The surface covered by this nanobody consisted of a strand and its preceding loop, a neighbouring helix, and the loop beyond that helix, with further contacts on an adjacent strand. It belonged to a bacterial HicB family antitoxin from a type II toxin-antitoxin system. All the structures described here, and every gain, loss or lack of change in binding, came from computation rather than measurement.

Target sequence: MSMSLKENIQAIIHRGEQQGYVAECLDINVVTQGETLDDVVYNLQEAVALHLEDENLTEFGLIDHPSILIKFELKFDSVPFLK

Starting nanobody: QVQLVESGGGLVQAGDSLRLSCAASGRTSSIKTVAWFRQAPGKEREFVAAITWKGGRTYYADSVRGRFTISKDNAKNTVNLRMNSLKSEDTAIYYCAATNSLILGGYNIGDYFDYWGQGTQVTVSS

Folding the sequences together gives this model.
Amino acid sequence: MSMSLKENIQAIIHRGEQQGYVAECLDINVVTQGETLDDVVYNLQEAVALHLEDENLTEFGLIDHPSILIKFELKFDSVPFLK
Amino acid sequence: QVQLVESGGGLVQAGDSLRLSCAASGRTSSIKTVAWFRQAPGKEREFVAAITWKGGRTYYADSVRGRFTISKDNAKNTVNLRMNSLKSEDTAIYYCAATNSLILGGYNIGDYFDYWGQGTQVTVSS
């Protein structure tokens, strides 16, 4: 079985240290920040598009027109019922 | 290894303009984002402005939007910050910082910058 190209760019969104949200890609060197979840997702899409513009996607191990798979990280210790 | 050197700081009066430059040397071909940060005495370092190398996308802190302009000169491998209408509140040490990540969105991102200059002092008197 030969190596297949990835269909997704993976990203993790987490809360910023003081406010807002940060999105970090795992497969490419892209980081974005936004005040709201909508802002950070929009910025992530624009940053990925800019990063990959005029690039050979197979060099990133990606198919043409990959999707972005987003994981949202919540800190376990911030859940109020944990005592 | 990337080295960043800031220049252009100094003492000016409120309302004046000043141009800071950040010269990058070493393995600069992988740099994707350059930013200016500043730190006033007794305050935390804060974001000022950033520019992406690819696409030339710029972002500014609210406190400087409309007064400061960040730009790049690919031929000289420099990033400039033109600061107009300076206020006493702009007094700080200004740091140039760079990263190999493409970063959009302009706040709370200092931890993503791996290369930092030594800083240049800007003092704005009333």
């Amino acid at each position: 079985m030969s190596m297949s190209l990835k269909e997704n760019i993976q990203a993790i969104i987490h809360r910023g240290e003081q406010q807002g949200y940060v999105a970090e890609c795992l497969d490419i060197n892209v980081v974005t920040q936004g005040e709201t979840l909508d802002d950070v997702v929009y910025n992530l899409q624009e940053a990925v598009a800019l990063h990959l513009e005029d690039e050979n996607l197979t060099e990133f191990g990606l198919i043409d027109h990959p999707s972005i798979l987003i994981k949202f990280e919540l800190k376990f210790d911030s859940v109020p019922f944990l005592k | 290894q990337v080295q960043l050197v800031e220049s252009g700081g100094g003492l000016v009066q409120a309302g004046d303009s000043l141009r800071l430059s950040c010269a990058a040397s070493g393995r600069t071909s992988s740099i994707k984002t350059v930013a200016w940060f500043r730190q006033a005495p007794g305050k935390e370092r804060e974001f000022v402005a950033a520019i992406t190398w690819k696409g030339g996308r710029t972002y500014y802190a609210d406190s400087v939007r409309g007064r400061f302009t960040i730009s790049k000169d690919n031929a000289k491998n420099t990033v400039n910050l033109r600061m107009n209408s300076l206020k006493s509140e702009d007094t700080a040490i200004y740091y140039c910082a760079a990263t190999n990540s493409l970063i959009l969105g302009g706040y709370n991102i200092g931890d993503y910058f791996d290369y930092w200059g030594q800083g240049t002092q800007v003092t704005v008197s009333s």

Residues are numbered sequentially along each chain, without an antibody numbering scheme. In the starting model, CDR3 ran alongside the target strand, with its L102 making backbone hydrogen bonds to target N29 and V31, and its L104 to V31 and Q33. Their side chains rested on the target helix, among E46, A47, L50 and H51. Further along CDR3, Y107 and I109 met target Q33, and Y112 lay over V22, E24 and V31. From CDR2, K54 hydrogen-bonded to the target backbone at L50, H51 and E53 and formed a salt bridge with E55, while R57 paired with E46. Each variant was built on the current lead and compared with it, beginning with this design.

The first variant was G55->T in CDR2, where the glycine only grazed target L50. It was predicted to impair binding severely, and the starting design remained the lead. The nanobody could not be placed reliably on the target, so there were no new contacts to interpret. Glycine may have allowed a backbone shape or a close approach that threonine could not.

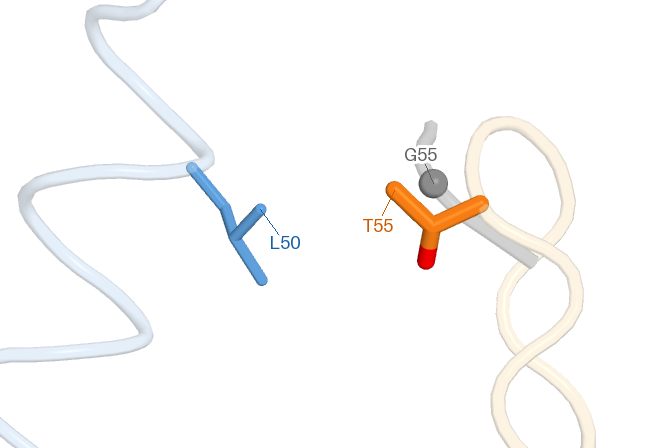
G55->T beside target L50, with the old side chain in gray, the new one in orange and target residues in blue. Here and below, any dashes link polar atoms that lie close in one sampled model; the text follows the consensus of the predictions, so the two can differ.

In CDR3, S101->I replaced a serine that leaned against target N29. This was predicted to improve binding, and the variant became the current lead. The isoleucine kept N29 and also reached V30 and V31, probably burying nonpolar surface on the strand that the small, polar serine had left uncovered.

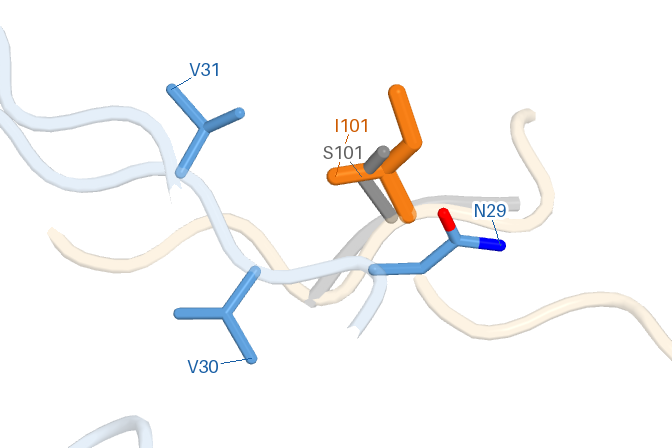
S101->I with target N29, V30 and V31.

Next came L102->V + D111->G. The leucine sat against target A47, L50 and H51, and the aspartate lay near the like charge of target E17. The pair was predicted to impair binding and was dropped. Valine kept the backbone bonds but lost L50, and the glycine made no lasting contact. Elsewhere, binder K54 slipped off L50, R57 settled against E46 and L50, and Y107 bonded to target E35. Poorer coverage of the helix may have outweighed any relief from repulsion, although the substitutions were not separated.

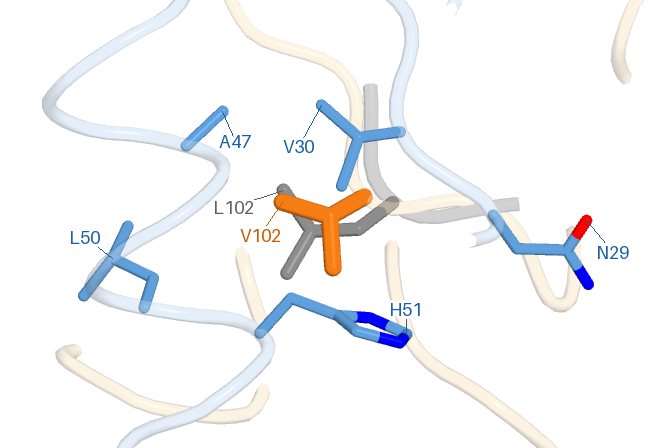
L102->V with target N29, V30, A47, L50 and H51.

L104->R put a charge in place of the leucine that lay on target E46 and A47. The predicted result was a large impairment of binding. Yet the arginine kept the backbone bonds, added contact with T32, hydrogen-bonded to N43 and formed a salt bridge with E46. Those contacts did not explain the loss; one possibility is that taking a charged group out of water cost more than its new partners repaid.

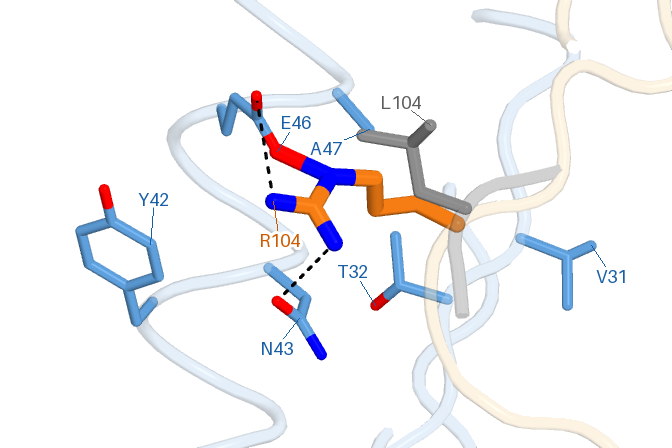
L104->R among target V31, T32, Y42, N43, E46 and A47.

With G55->I, a larger hydrophobic residue replaced the CDR2 glycine at the edge of target L50. Binding was predicted to be impaired, and the lead was unchanged. The isoleucine did settle onto L50, but its neighbour K54 lost contact with that side chain, along with its hydrogen bonds to the backbone of L50 and H51. The added bulk seemed to displace a more valuable interaction.

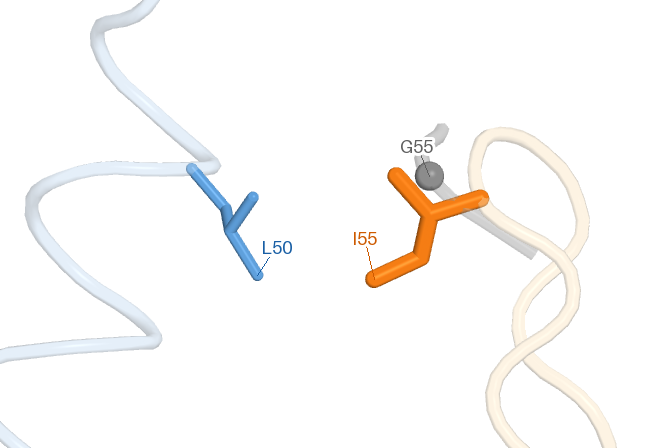
G55->I next to target L50.

L102->I + L104->M changed both leucines facing the target helix, the first on A47, L50 and H51 and the second on E46 and A47. Together they were predicted to impair binding. Both new residues retained those contacts and the backbone bonds, methionine also reached L50, and binder D111 was no longer close to E17. The contacts offered no clear explanation, and neither substitution could be singled out.

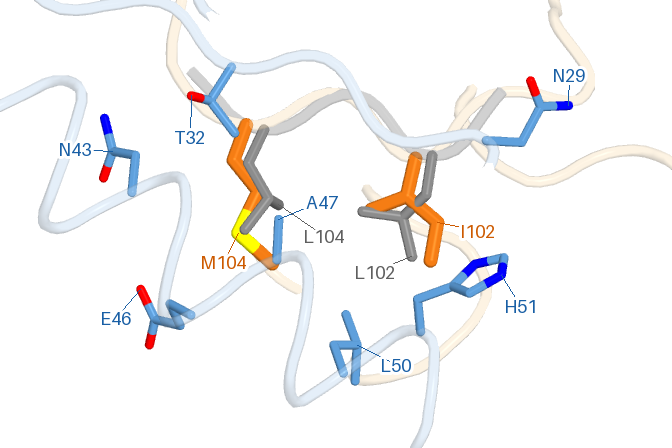
L102->I + L104->M with target N29, T32, N43, E46, A47, L50 and H51.

L104->P altered the backbone as well as the side chain of a residue that bonded to target V31 and Q33 and touched E46 and A47. It was predicted to impair binding sharply. Both backbone pairings disappeared, leaving a hydrogen bond to T32 and contact with A47. Binder K54 also left L50, while T52, L102 and I103 picked up contacts nearby. Proline has no amide hydrogen to donate and restricts the backbone, which probably disrupted the pairing with the strand.

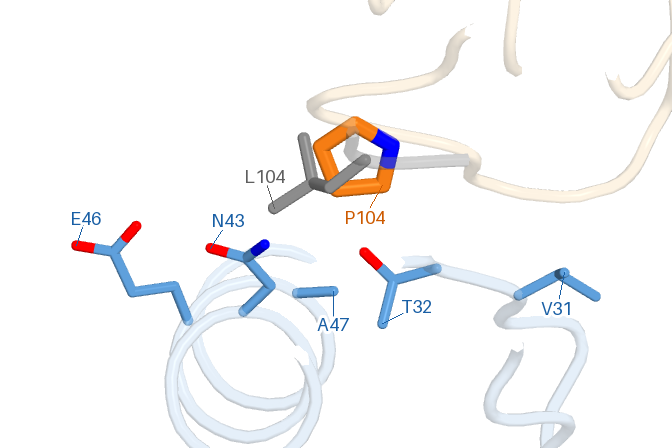
L104->P with target V31, T32, N43, E46 and A47.

Further along CDR3, I109->P replaced an isoleucine resting on target Q33. This variant was set aside because it was predicted to impair binding. Proline made no persistent contact, and binder Y112 no longer lay against E24. New contacts from L102 to target V30, L104 to T32 and G106 to Q33 apparently did not compensate, suggesting that this part of the loop had been reshaped unfavourably.

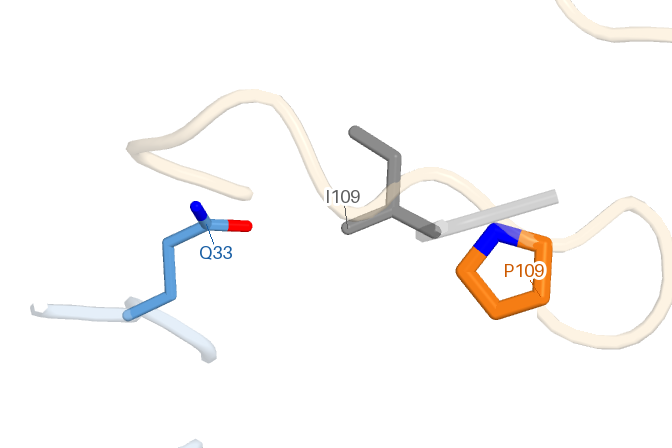
I109->P near target Q33.

L102->I was then tested alone, changing only the branching of the side chain on target A47, L50 and H51. By itself it was predicted to impair binding. The backbone bonds survived, but contact with A47 was lost, and binder T52 took over from K54 against L50. Branching next to the backbone, as in valine, appeared to fit this spot less well than the shape of leucine.

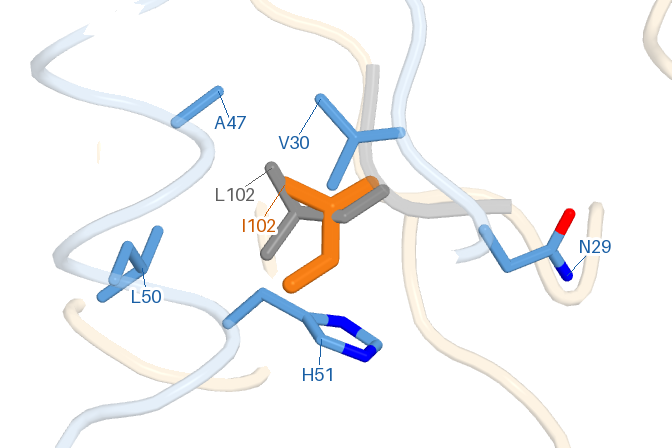
L102->I with target N29, V30, A47, L50 and H51.

G110->D + Y112->D introduced aspartates in place of a glycine with no stable target contact and a tyrosine that lay on target E24 and V31 and hydrogen-bonded to E24. The combination was predicted to impair binding. D110 found no partner, and D112 merely brushed V31. Losing the ring and its hydrogen bond was a plausible cause, as was adding negative charge to a loop facing acidic residues.

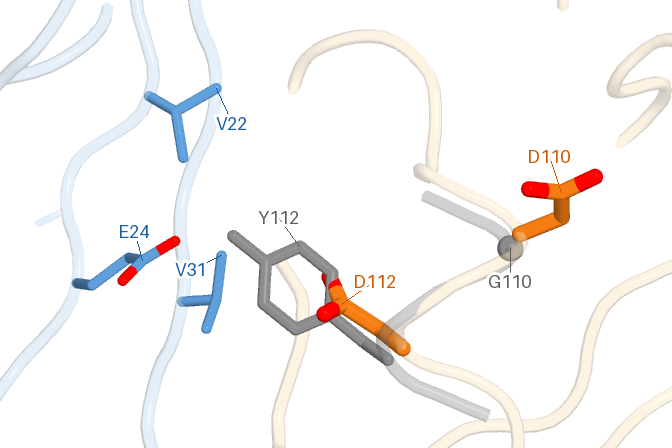
G110->D + Y112->D with target V22, E24 and V31.

In L104->F + I109->L, the residues replaced were the leucine on target E46 and A47 and the isoleucine on Q33. This pair was predicted to improve binding and was carried forward as the current lead. Phenylalanine preserved the backbone bonds and spread across T32, N43, E46, A47 and L50, while L109 touched V22 as well as Q33. Binder L102 gained contact with V30, and G106 a backbone hydrogen bond to Q33. The ring probably filled the space between strand and helix more completely, though the gain could only be assigned to the pair.

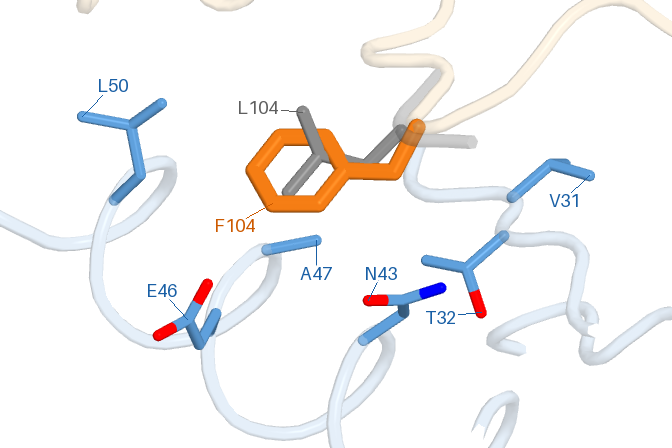
L104->F among target V31, T32, N43, E46, A47 and L50.

On this background, L102->I replaced a leucine that now touched target V30 in addition to A47, L50 and H51. It was predicted to impair binding greatly. Isoleucine held the backbone bonds, L50 and H51, but lost both V30 and A47. Leucine seemed to bridge strand and helix here, so there may have been more to lose than before.

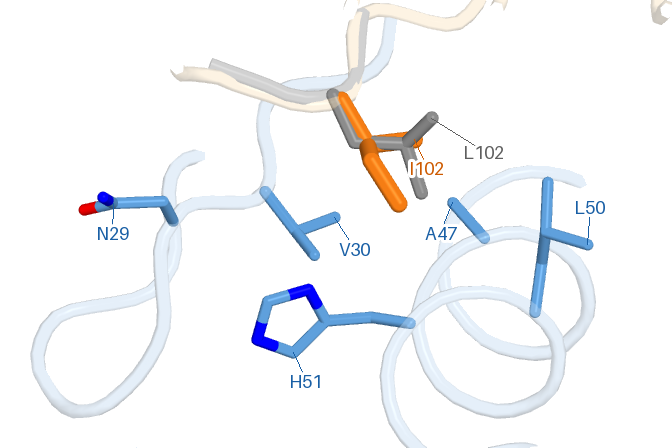
L102->I in the F104 background, with target N29, V30, A47, L50 and H51.

F113->Y added a hydroxyl to a CDR3 residue that had no sustained contact with the target. An improvement in binding was predicted, making this the current lead. The tyrosine did not engage the target either, and binder L109 lost its contact with V22. The interface therefore did not account for the gain, which might have arisen from how the loop was supported within the nanobody.

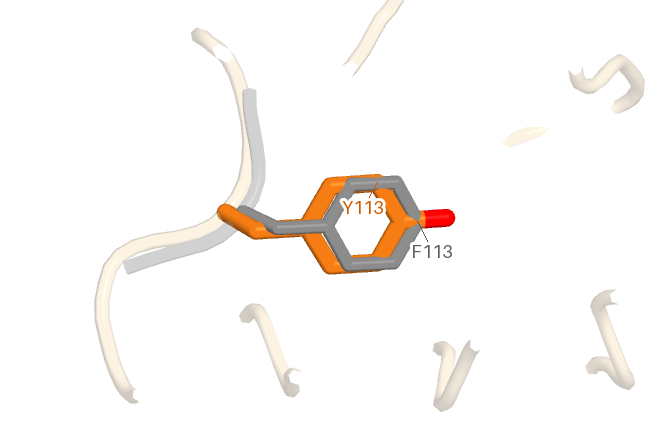
F113->Y, with no target residue close enough to be drawn.

N100->S shortened a CDR3 residue that only skimmed target N29. Predicted binding was essentially unchanged, and the lead kept its asparagine. Serine made the same marginal contact, consistent with a peripheral position where either polar side chain would serve.

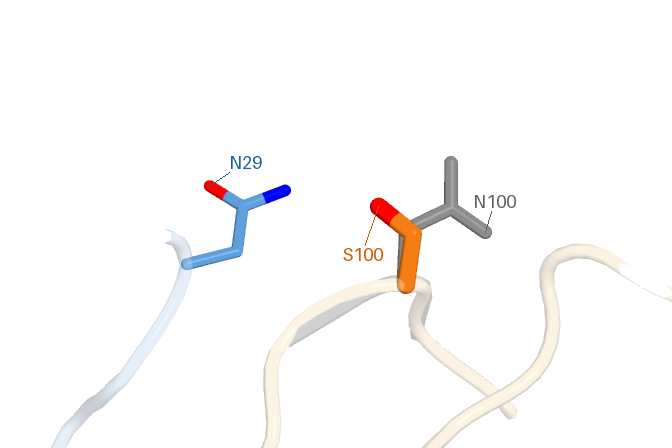
N100->S near target N29.

F104->Q + L109->S placed polar residues where the phenylalanine covered target T32, N43, E46, A47 and L50 and the leucine touched Q33. The variant was predicted to impair binding substantially. Glutamine kept the strand pairing and added hydrogen bonds to T32, E46 and the A47 backbone, but of the ring's packing only A47 remained. Serine scarcely reached E17 and Q33. Binder L102 lost V30, G106 lost Q33, and D111 was again near E17. Taken together, the changes suggested that extra hydrogen bonds were a poor exchange for hydrophobic coverage.

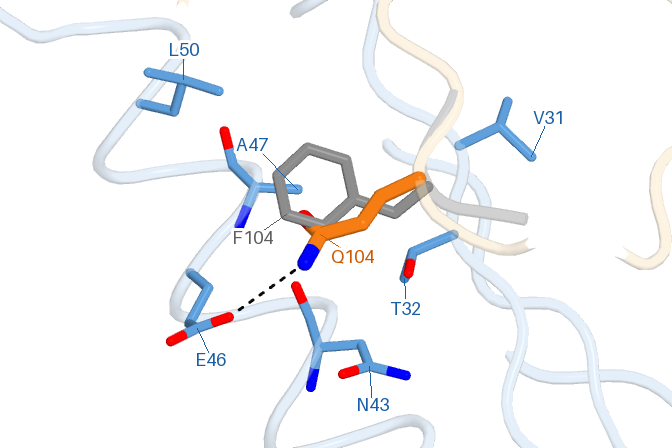
F104->Q with target V31, T32, N43, E46, A47 and L50.

G106->P replaced the CDR3 glycine whose backbone hydrogen-bonded to target Q33. The prediction was for impaired binding, so the glycine stayed. Proline made only glancing contact with Q33, while binder Y107 gained packing and a hydrogen bond at target E35. The constrained proline backbone probably could not reproduce the glycine's interaction.

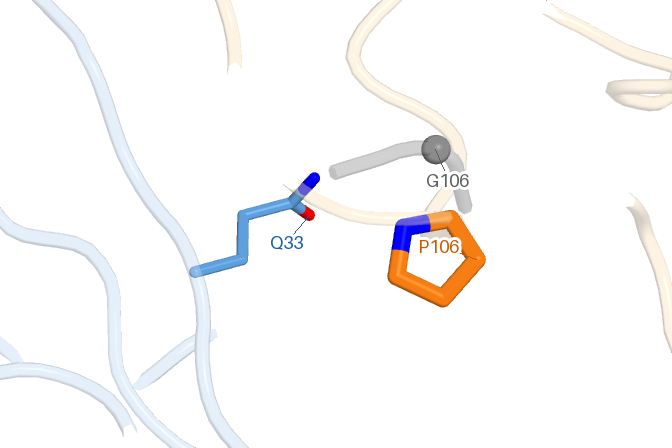
G106->P beside target Q33.

G55->Q + F104->L changed the glycine bordering target L50 and the phenylalanine spanning T32, N43, E46, A47 and L50. It was predicted to impair binding heavily and was not kept. Leucine retained the backbone bonds but reached neither N43 nor L50, although binder L109 regained V22. Glutamine lay on L50, and K54 lost its packing and backbone hydrogen bond there, together with its salt bridge to E55. Both a displaced lysine and the smaller side chain at 104 could have contributed.

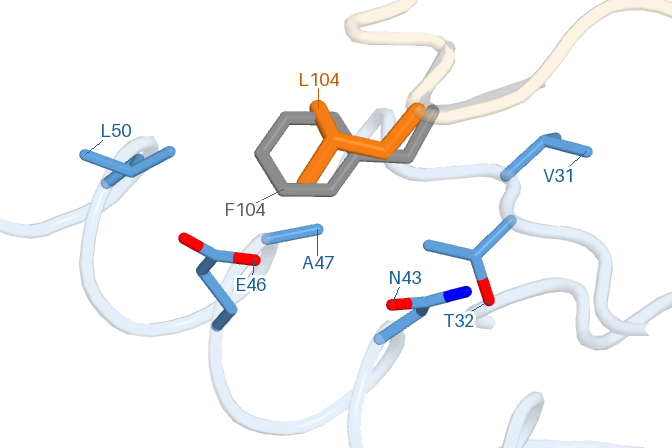
F104->L with target V31, T32, N43, E46, A47 and L50.

The best design overall carried S101->I + L104->F + I109->L + F113->Y. It was predicted to bind far better than the starting nanobody, and its interface was modelled with confidence.

Final nanobody: QVQLVESGGGLVQAGDSLRLSCAASGRTSSIKTVAWFRQAPGKEREFVAAITWKGGRTYYADSVRGRFTISKDNAKNTVNLRMNSLKSEDTAIYYCAATNILIFGGYNLGDYYDYWGQGTQVTVSS

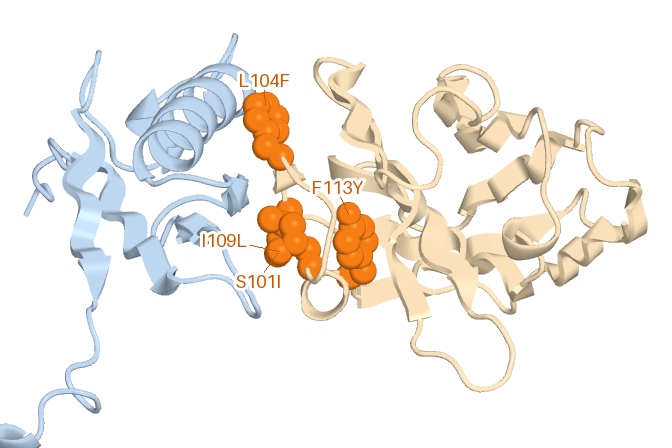
The final complex, with the target in pale blue, the binder in pale orange and the side chains that differ from the start as orange spheres.

For this target, the predictions favoured a CDR3 that paired its backbone with N29, V31 and Q33 while presenting hydrophobic side chains to the strand and helix. In the binder, that meant isoleucine at 101 over the strand, leucine specifically at 102, and phenylalanine at 104, which came in together with leucine at 109. G106 and Y107 supplied backbone hydrogen bonds to target Q33, and Y112 covered E24 and V31. Tyrosine was preferred at 113 without any direct contact. In CDR2, the favoured arrangement was K54 engaging the end of the target helix and E55, with glycine beside it at 55.

The predictions argued against added bulk at binder position 55, branching next to the backbone at 102, charged or polar side chains at 104, proline at 104, 106 or 109, and paired aspartates at 110 and 112. Additional hydrogen bonds or a salt bridge did not ensure better predicted binding, which tended instead to follow well-fitted nonpolar contacts on an intact backbone pairing.